User: The target is the bacterial ribonuclease VapC: MRARVVLADTGPLYAAVDPDDQYHARARAELDLLARQEIGVAVAYPTFAEAYTLVLYRLGSRRAVRFGQELLAGAALLNPSLQDYRQALARLGAHADLPMSLFDAVASVLAERLHLEVWTYDEHFRVLGTPLWRPREK

The starting binder is a nanobody, numbered sequentially along its chain: QVKLEESGGGLVQAGGSLRLSCAASGSTLFISAVGWFRQAPGKEREFVADIRWSGGSIYYADSVKGRFTIYRDNYKNTVYLQMNSLKPEDTAVYYCNALYALPGARYWGQGTQVTVSS

Here is the predicted structure of the unmutated complex.
């Protein structure tokens, strides 16, 4: 049986490494839960680039390089296909009044194709009908 | 990669005290928790205590609750286990352990022997 994996969005990844982020405590608690439940983390390559860039501009280059190195060591990187991007743009066109980034749209398409839940704090994924991972109460 | 450097083991009389240290360095951004497990001869490795790296929540095994105290020096990235009222059944090799959230794996120190004589 394949281990469970979630597809991480930029929000939780960034929040986990910025102590001043409003979601820092939540992101760290959710990382702890994922680790203890043996749920792996995958990151789409465009999401990795976006998160790295956000860390760079907000926390500096030393922190960004360290973030990138540790993320590559611990998460599975997934490259979307050309068809994933085409489908993402088609969805963005169908929801033209929704201010959703190409990064998010491609992650949504990739999550559907791979049957993954998305770990995010962004409500736009709900509008696209993307399955979301959330911690469960016990 | 995380590096875990342990110290503080040794021989102590029953009723005595010992303090273990574990310094974590290197790749620490995605550590979820640092703590201690122990393994007595002929037994399986068992959880003792840990402290969550963010937020500081602390968990103890029932067998050590009230006698052992775990705490962290955030400045040094060092976790301590204060062991009081030691009993011969606390005799074991004590392993520092880091739980990584990414990739969801545990990393172990070399172990330090604690021996409690009657």
């Amino acid at each position: 049986m394949r281990a469970r994996v979630v597809l991480a969005d930029t929000g939780p990844l960034y929040a986990a490494v910025d102590p001043d982020d409003q979601y820092h405590a939540r992101a760290r608690a959710e990382l702890d839960l994922l680790a203890r439940q043996e749920i792996g983390v995958a990151v789409a390559y465009p999401t990795f680039a976006e998160a790295y860039t956000l860390v760079l501009y907000r926390l500096g280059s030393r922190r960004a390089v360290r973030f990138g190195q540790e993320l590559l060591a611990g998460a599975a990187l997934l490259n979307p296909s050309l068809q994933d991007y085409r489908q993402a743009l088609a969805r963005l066109g169908a929801h033209a009044d929704l201010p959703m980034s190409l990064f998010d749209a491609v992650a949504s398409v990739l999550a559907e194709r791979l049957h993954l839940e998305v770990w995010t704090y962004d409500e736009h994924f709900r509008v696209l009908g993307t399955p979301l991972w959330r911690p469960r109460e016990k | 990669q995380v590096k875990l450097e342990e110290s503080g083991g040794g021989l102590v009389q029953a009723g005595g005290s010992l303090r273990l240290s574990c310094a974590a360095s290197g790749s620490t951004l995605f550590i979820s928790a640092v703590g201690w497990f122990r393994q007595a001869p002929g037994k399986e490795r068992e959880f003792v205590a840990d402290i969550r790296w963010s937020g500081g929540s602390i968990y103890y095994a029932d067998s050590v609750k009230g006698r052992f105290t775990i705490y962290r020096d955030n400045y040094k990235n060092t976790v301590y286990l204060q062991m009081n009222s030691l009993k011969p059944e606390d005799t074991a090799v004590y392993y520092c352990n880091a739980l990584y959230a990414l990739p969801g794996a545990r990393y172990w120190g070399q172990g330090t022997q604690v021996t409690v004589s009657s």

Where do they meet?

Advisor: The nanobody's CDR loops face a mostly helical site, where the target's hydrophobic Val17, Leu31, Val41 and Phe67 lie among its charged Arg28, Asp32, Arg36, Glu38, Arg66 and Glu70. All structures and effects here are computed, with none measured by experiment. Each step is compared with the parent, the best design so far.

User: The first step is S32K in CDR1. What happens?

Advisor: The binder's Ser32 hydrogen-bonds to the target's Asp32. The predicted effect is strongly negative, and the edit is dropped. No reliable pose emerges. Lysine could pair with aspartate, but may be too long here or repelled by the target's nearby arginines.

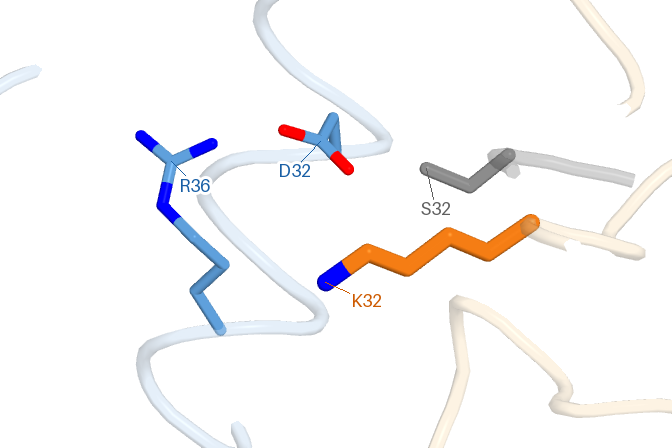
S32K beside target Asp32 and Arg36, with the old side chain gray, the new one orange and target residues blue. Dashes in these pictures mark polar contacts in a single prediction; the discussion ignores those that don't recur across predictions.

User: What about S54T with A101S?

Advisor: Ser54 in CDR2 rests against target Arg28, and Ala101 in CDR3 against target Leu31. The pair is predicted to be deleterious and is discarded. Both contacts persist, but binder Leu99 loses target Ala35. A hydroxyl may suit the leucine poorly, though neither edit is isolated.

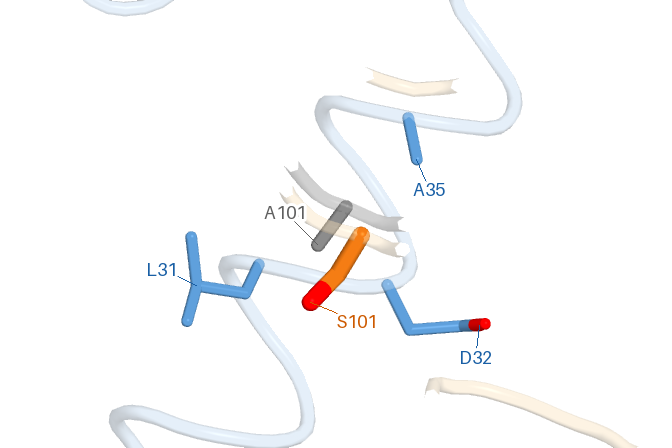
A101S with target Leu31, Asp32 and Ala35.

User: And G26V with S27L?

Advisor: In CDR1, Gly26 grazes target Arg66 and Ser27 lies against target Glu70. This step is predicted to be neutral, so the parent stays. Both new side chains only brush Arg66. Binder Thr28 trades its backbone hydrogen bond to Glu70 for packing, and binder Leu29 reaches target Val17, so gains and losses may cancel.

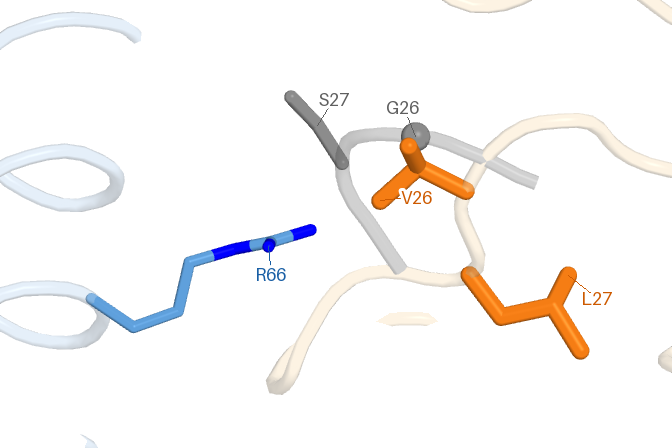
G26V and S27L near target Arg66, with the old binder laid onto the new pose.

User: What do F30E and Y100V do?

Advisor: Phe30 in CDR1 nestles among target Val17, Leu31, Phe67 and Glu70, while Tyr100 in CDR3 skims target Ala35. The variant is expected to be a much weaker binder and is dropped. Its placement is uncertain. A carboxylate in a greasy pocket beside Glu70 is a plausible cause, but Y100V may contribute.

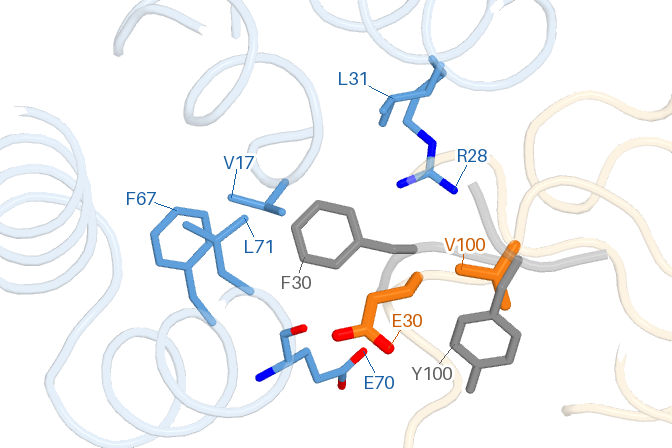
F30E and Y100V laid onto the parent's pose, with target Val17, Leu31, Phe67 and Glu70.

User: How does A101G fare alone?

Advisor: It removes the methyl that touches target Leu31. The edit is predicted to be harmless, but is not adopted. Glycine keeps only faint contact with Leu31 and Ala35, suggesting that this parent can spare the methyl.

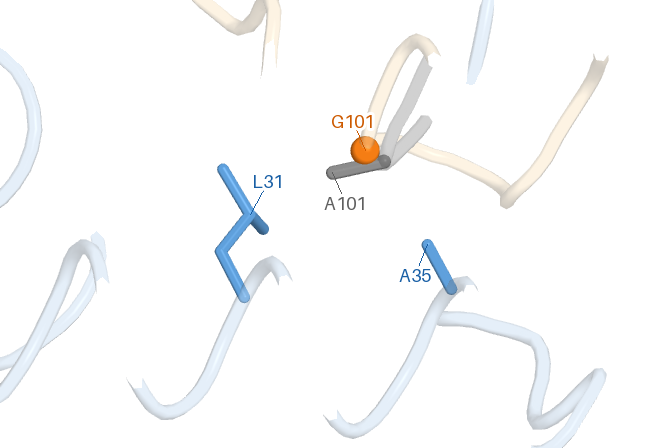
A101G with target Leu31 and Ala35.

User: What about G104A?

Advisor: Gly104 in CDR3 has only glancing contact with target Ala35. Alanine is predicted to be beneficial, and it joins the parent. It settles against target Glu38, probably adding contact surface while making the loop less flexible.

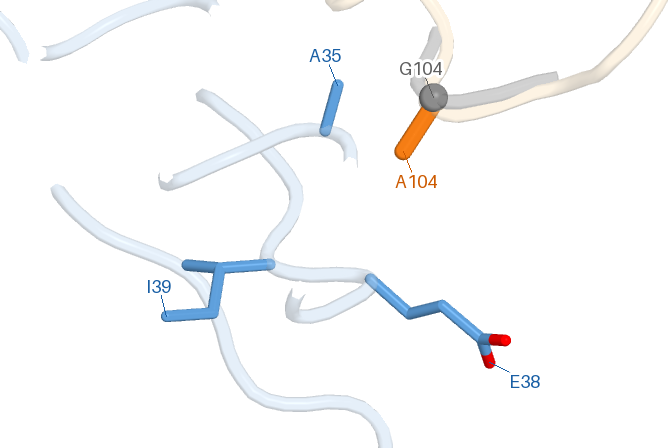
G104A with target Ala35, Glu38 and Ile39.

User: And S32V?

Advisor: This removes the hydroxyl that bonds to target Asp32. The predicted effect is neutral, and serine stays. Valine fits against both Leu31 and Asp32 of the target, so packing may make up for the lost hydrogen bond.

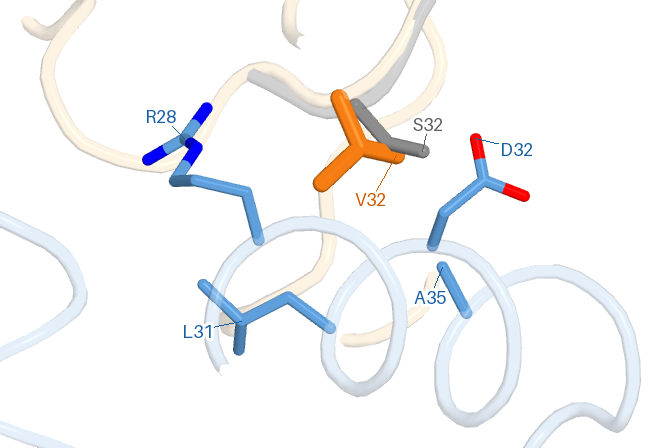
S32V with target Arg28, Leu31, Asp32 and Ala35.

User: What does A101G do now that the parent has Ala104?

Advisor: Ala101 still touches target Leu31. This time glycine is predicted to be very harmful, and it is rejected. The complex has no dependable pose. Since the parents differ only at position 104, the loop's shape may depend on both positions together, although the contacts don't show how.

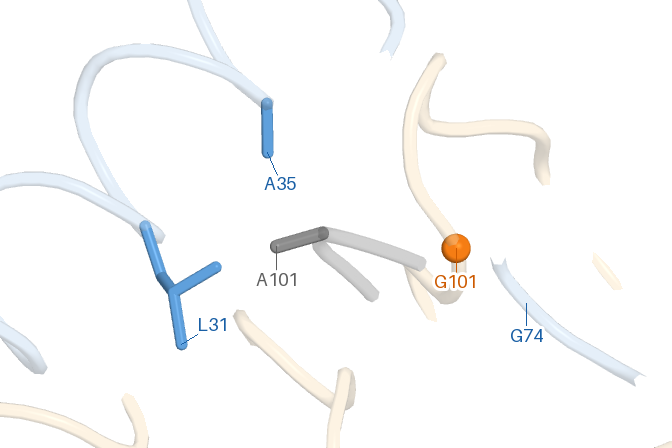
A101G with target Leu31, Ala35 and Gly74.

User: What about R52Y in CDR2?

Advisor: Arg52 forms a salt bridge with target Asp32. A weaker binder is expected, so arginine stays. Tyrosine lies against target Asp32 and Arg36 but cannot form a salt bridge. Binder Asp50 also loses its bridge to Arg36, and Leu99 its contact there, so the cost may come from disturbing this whole charged cluster.

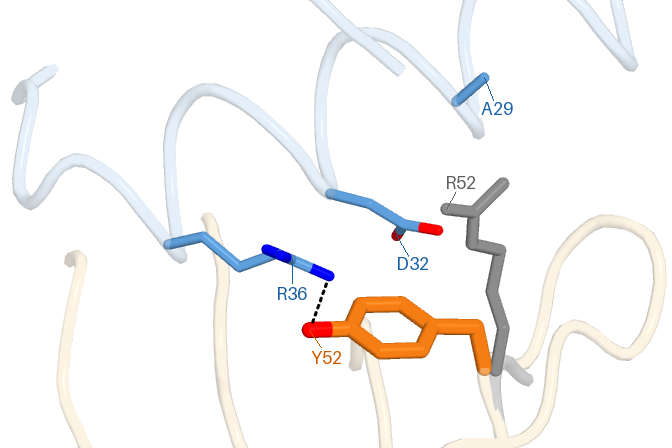
R52Y with target Ala29, Asp32 and Arg36.

User: And S54V?

Advisor: Ser54 leans on target Arg28. The edit is predicted to be neutral and is not kept. Valine holds that contact, while binder Leu29 loses touch with target Arg66. The serine hydroxyl appears dispensable.

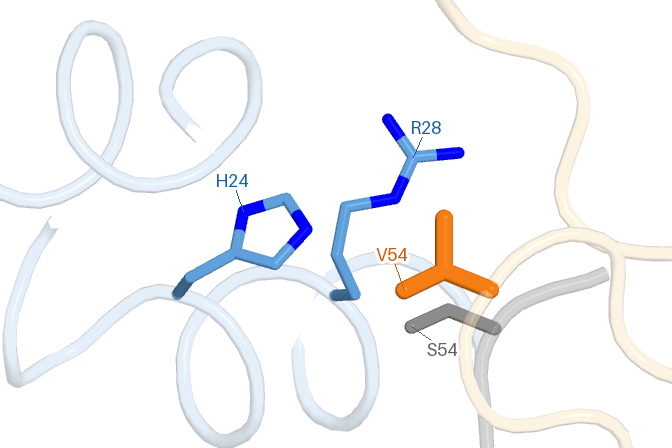
S54V with target His24 and Arg28.

User: What does F30R do?

Advisor: In this parent, Phe30 contacts target Val17, Phe67, Glu70 and Leu71. Arginine is predicted to be severely deleterious and is discarded. The binder cannot be placed with any certainty. Although its charge complements Glu70, arginine probably cannot replace the ring among hydrophobic residues. Both charges tried here fit that reading.

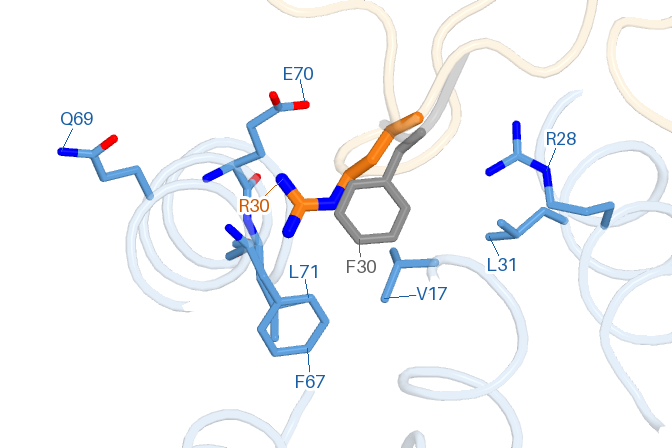
F30R laid onto the parent's pose, with target Val17, Phe67, Glu70 and Leu71.

User: How about Y100H?

Advisor: Tyr100 makes only marginal contact with target Ala35. The predicted effect is positive, and His100 is carried forward. Histidine lightly brushes target Ala35 and Glu70, which does little to explain the gain.

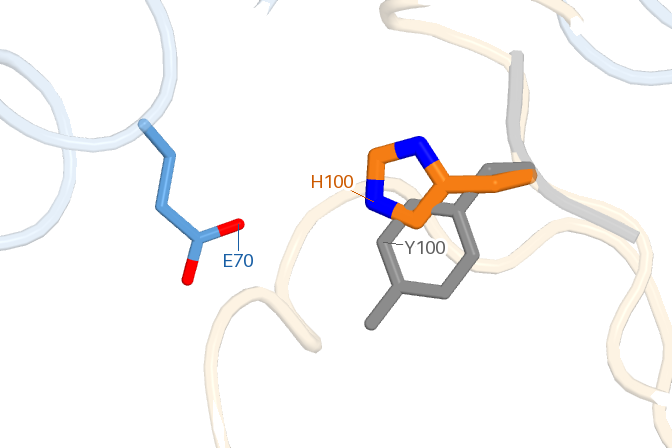
Y100H with target Glu70.

User: And L29I?

Advisor: Leu29 in CDR1 hydrogen-bonds through its backbone to target Arg28 and Glu70, and lies against Arg66, Phe67 and Glu70. The swap is predicted to be harmless, with leucine retained. Isoleucine loses Phe67 but keeps the backbone bonds, which may matter more than the side chain's exact shape.

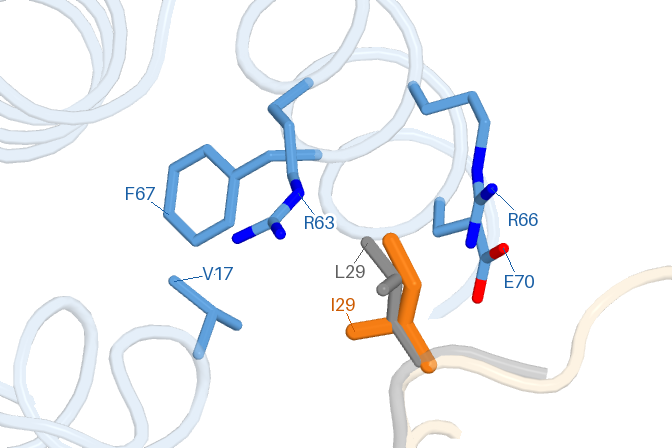
L29I with target Val17, Arg66, Phe67 and Glu70.

User: What about S27N together with S32V?

Advisor: Ser27 touches target Glu70, and Ser32 bonds to target Asp32. This variant is expected to be a stronger binder and becomes the parent. Asn27 stays against Glu70, while Val32 meets target Leu31 and Asp32. S32V alone is predicted to be neutral in an earlier parent, but S27N is never isolated and His100 is now present, so the credit cannot be assigned.

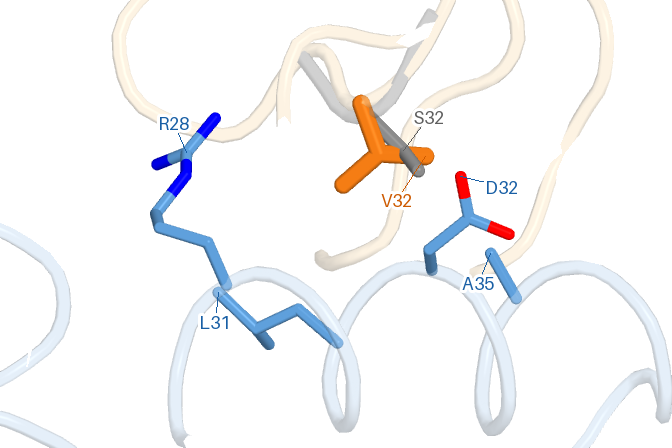
S32V with target Arg28, Leu31, Asp32 and Ala35.

User: What do L99Y and A104M do?

Advisor: In CDR3, Leu99 sits against target Ala35 and Arg36, and Ala104 against target Glu38. Together the edits are predicted to be harmful, and neither is kept. Tyr99 hydrogen-bonds to the backbone of Ala35, and Met104 spreads over target Ala35, Glu38 and Ile39. However, position 99 leaves Arg36, and binder Asp50 loses its salt bridge there. That loss, also seen with R52Y, may outweigh the added contacts.

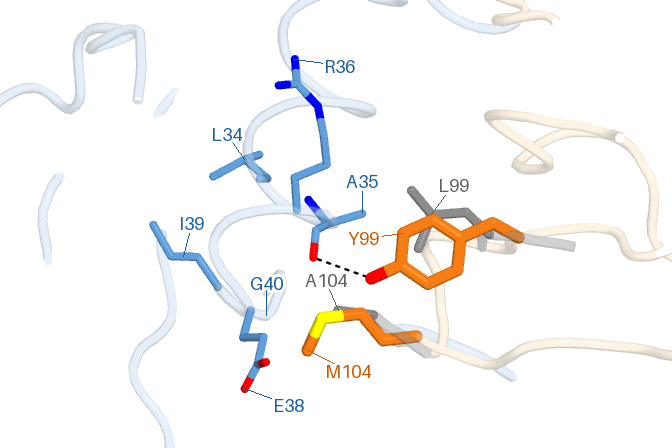
L99Y and A104M with target Ala35, Arg36, Glu38 and Ile39.

User: And L102R?

Advisor: Leu102 in CDR3 covers target Val41 and Gly74. The predicted effect is strongly negative, so leucine stays. Arginine contacts target Gly40 and Gly74 but misses Val41, and the binder shifts: its Phe30 loses target Val17 and Phe67. A long, charged side chain probably fits this nonpolar patch poorly, displacing even CDR1.

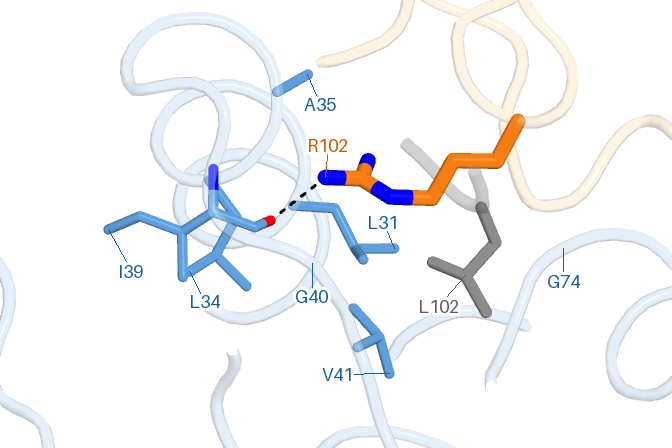
L102R with target Leu31, Gly40, Val41 and Gly74.

User: Which design comes out best overall?

Advisor: The one carrying S27N, S32V, Y100H and G104A. It is expected to be a much stronger binder than the start, with a confidently predicted interface. Its sequence is: QVKLEESGGGLVQAGGSLRLSCAASGNTLFIVAVGWFRQAPGKEREFVADIRWSGGSIYYADSVKGRFTIYRDNYKNTVYLQMNSLKPEDTAVYYCNALHALPAARYWGQGTQVTVSS

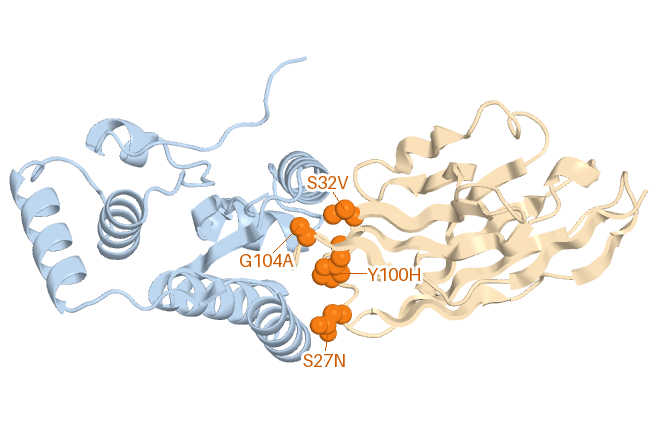
The final complex, with the target pale blue, the binder pale orange and side chains that differ from the start as orange spheres.

User: What does this target want from a binder?

Advisor: The predictions favor hydrophobic side chains at two places: binder Phe30 among target Val17, Leu31, Phe67 and Leu71, and binder Leu102 over target Val41 and Gly74. The CDR1 backbone adds hydrogen bonds to target Arg28 and Glu70, with leucine or isoleucine at position 29.

They also favor keeping the binder's Asp50 paired with target Arg36, and Leu99 beside it. Arginine is preferred to tyrosine at position 52, although its bridge to target Asp32 is absent from the final model. Compact side chains suit the rest: serine or valine at 32, and alanine at 101 and 104. His100 and the pairing of Asn27 with Val32 are favored for less clear reasons, while position 54 accepts serine or valine.

They argue against charges at 30, long positive side chains at 32 and 102, enlarging 99 and 104 together, and glycine at 101 once Ala104 is present.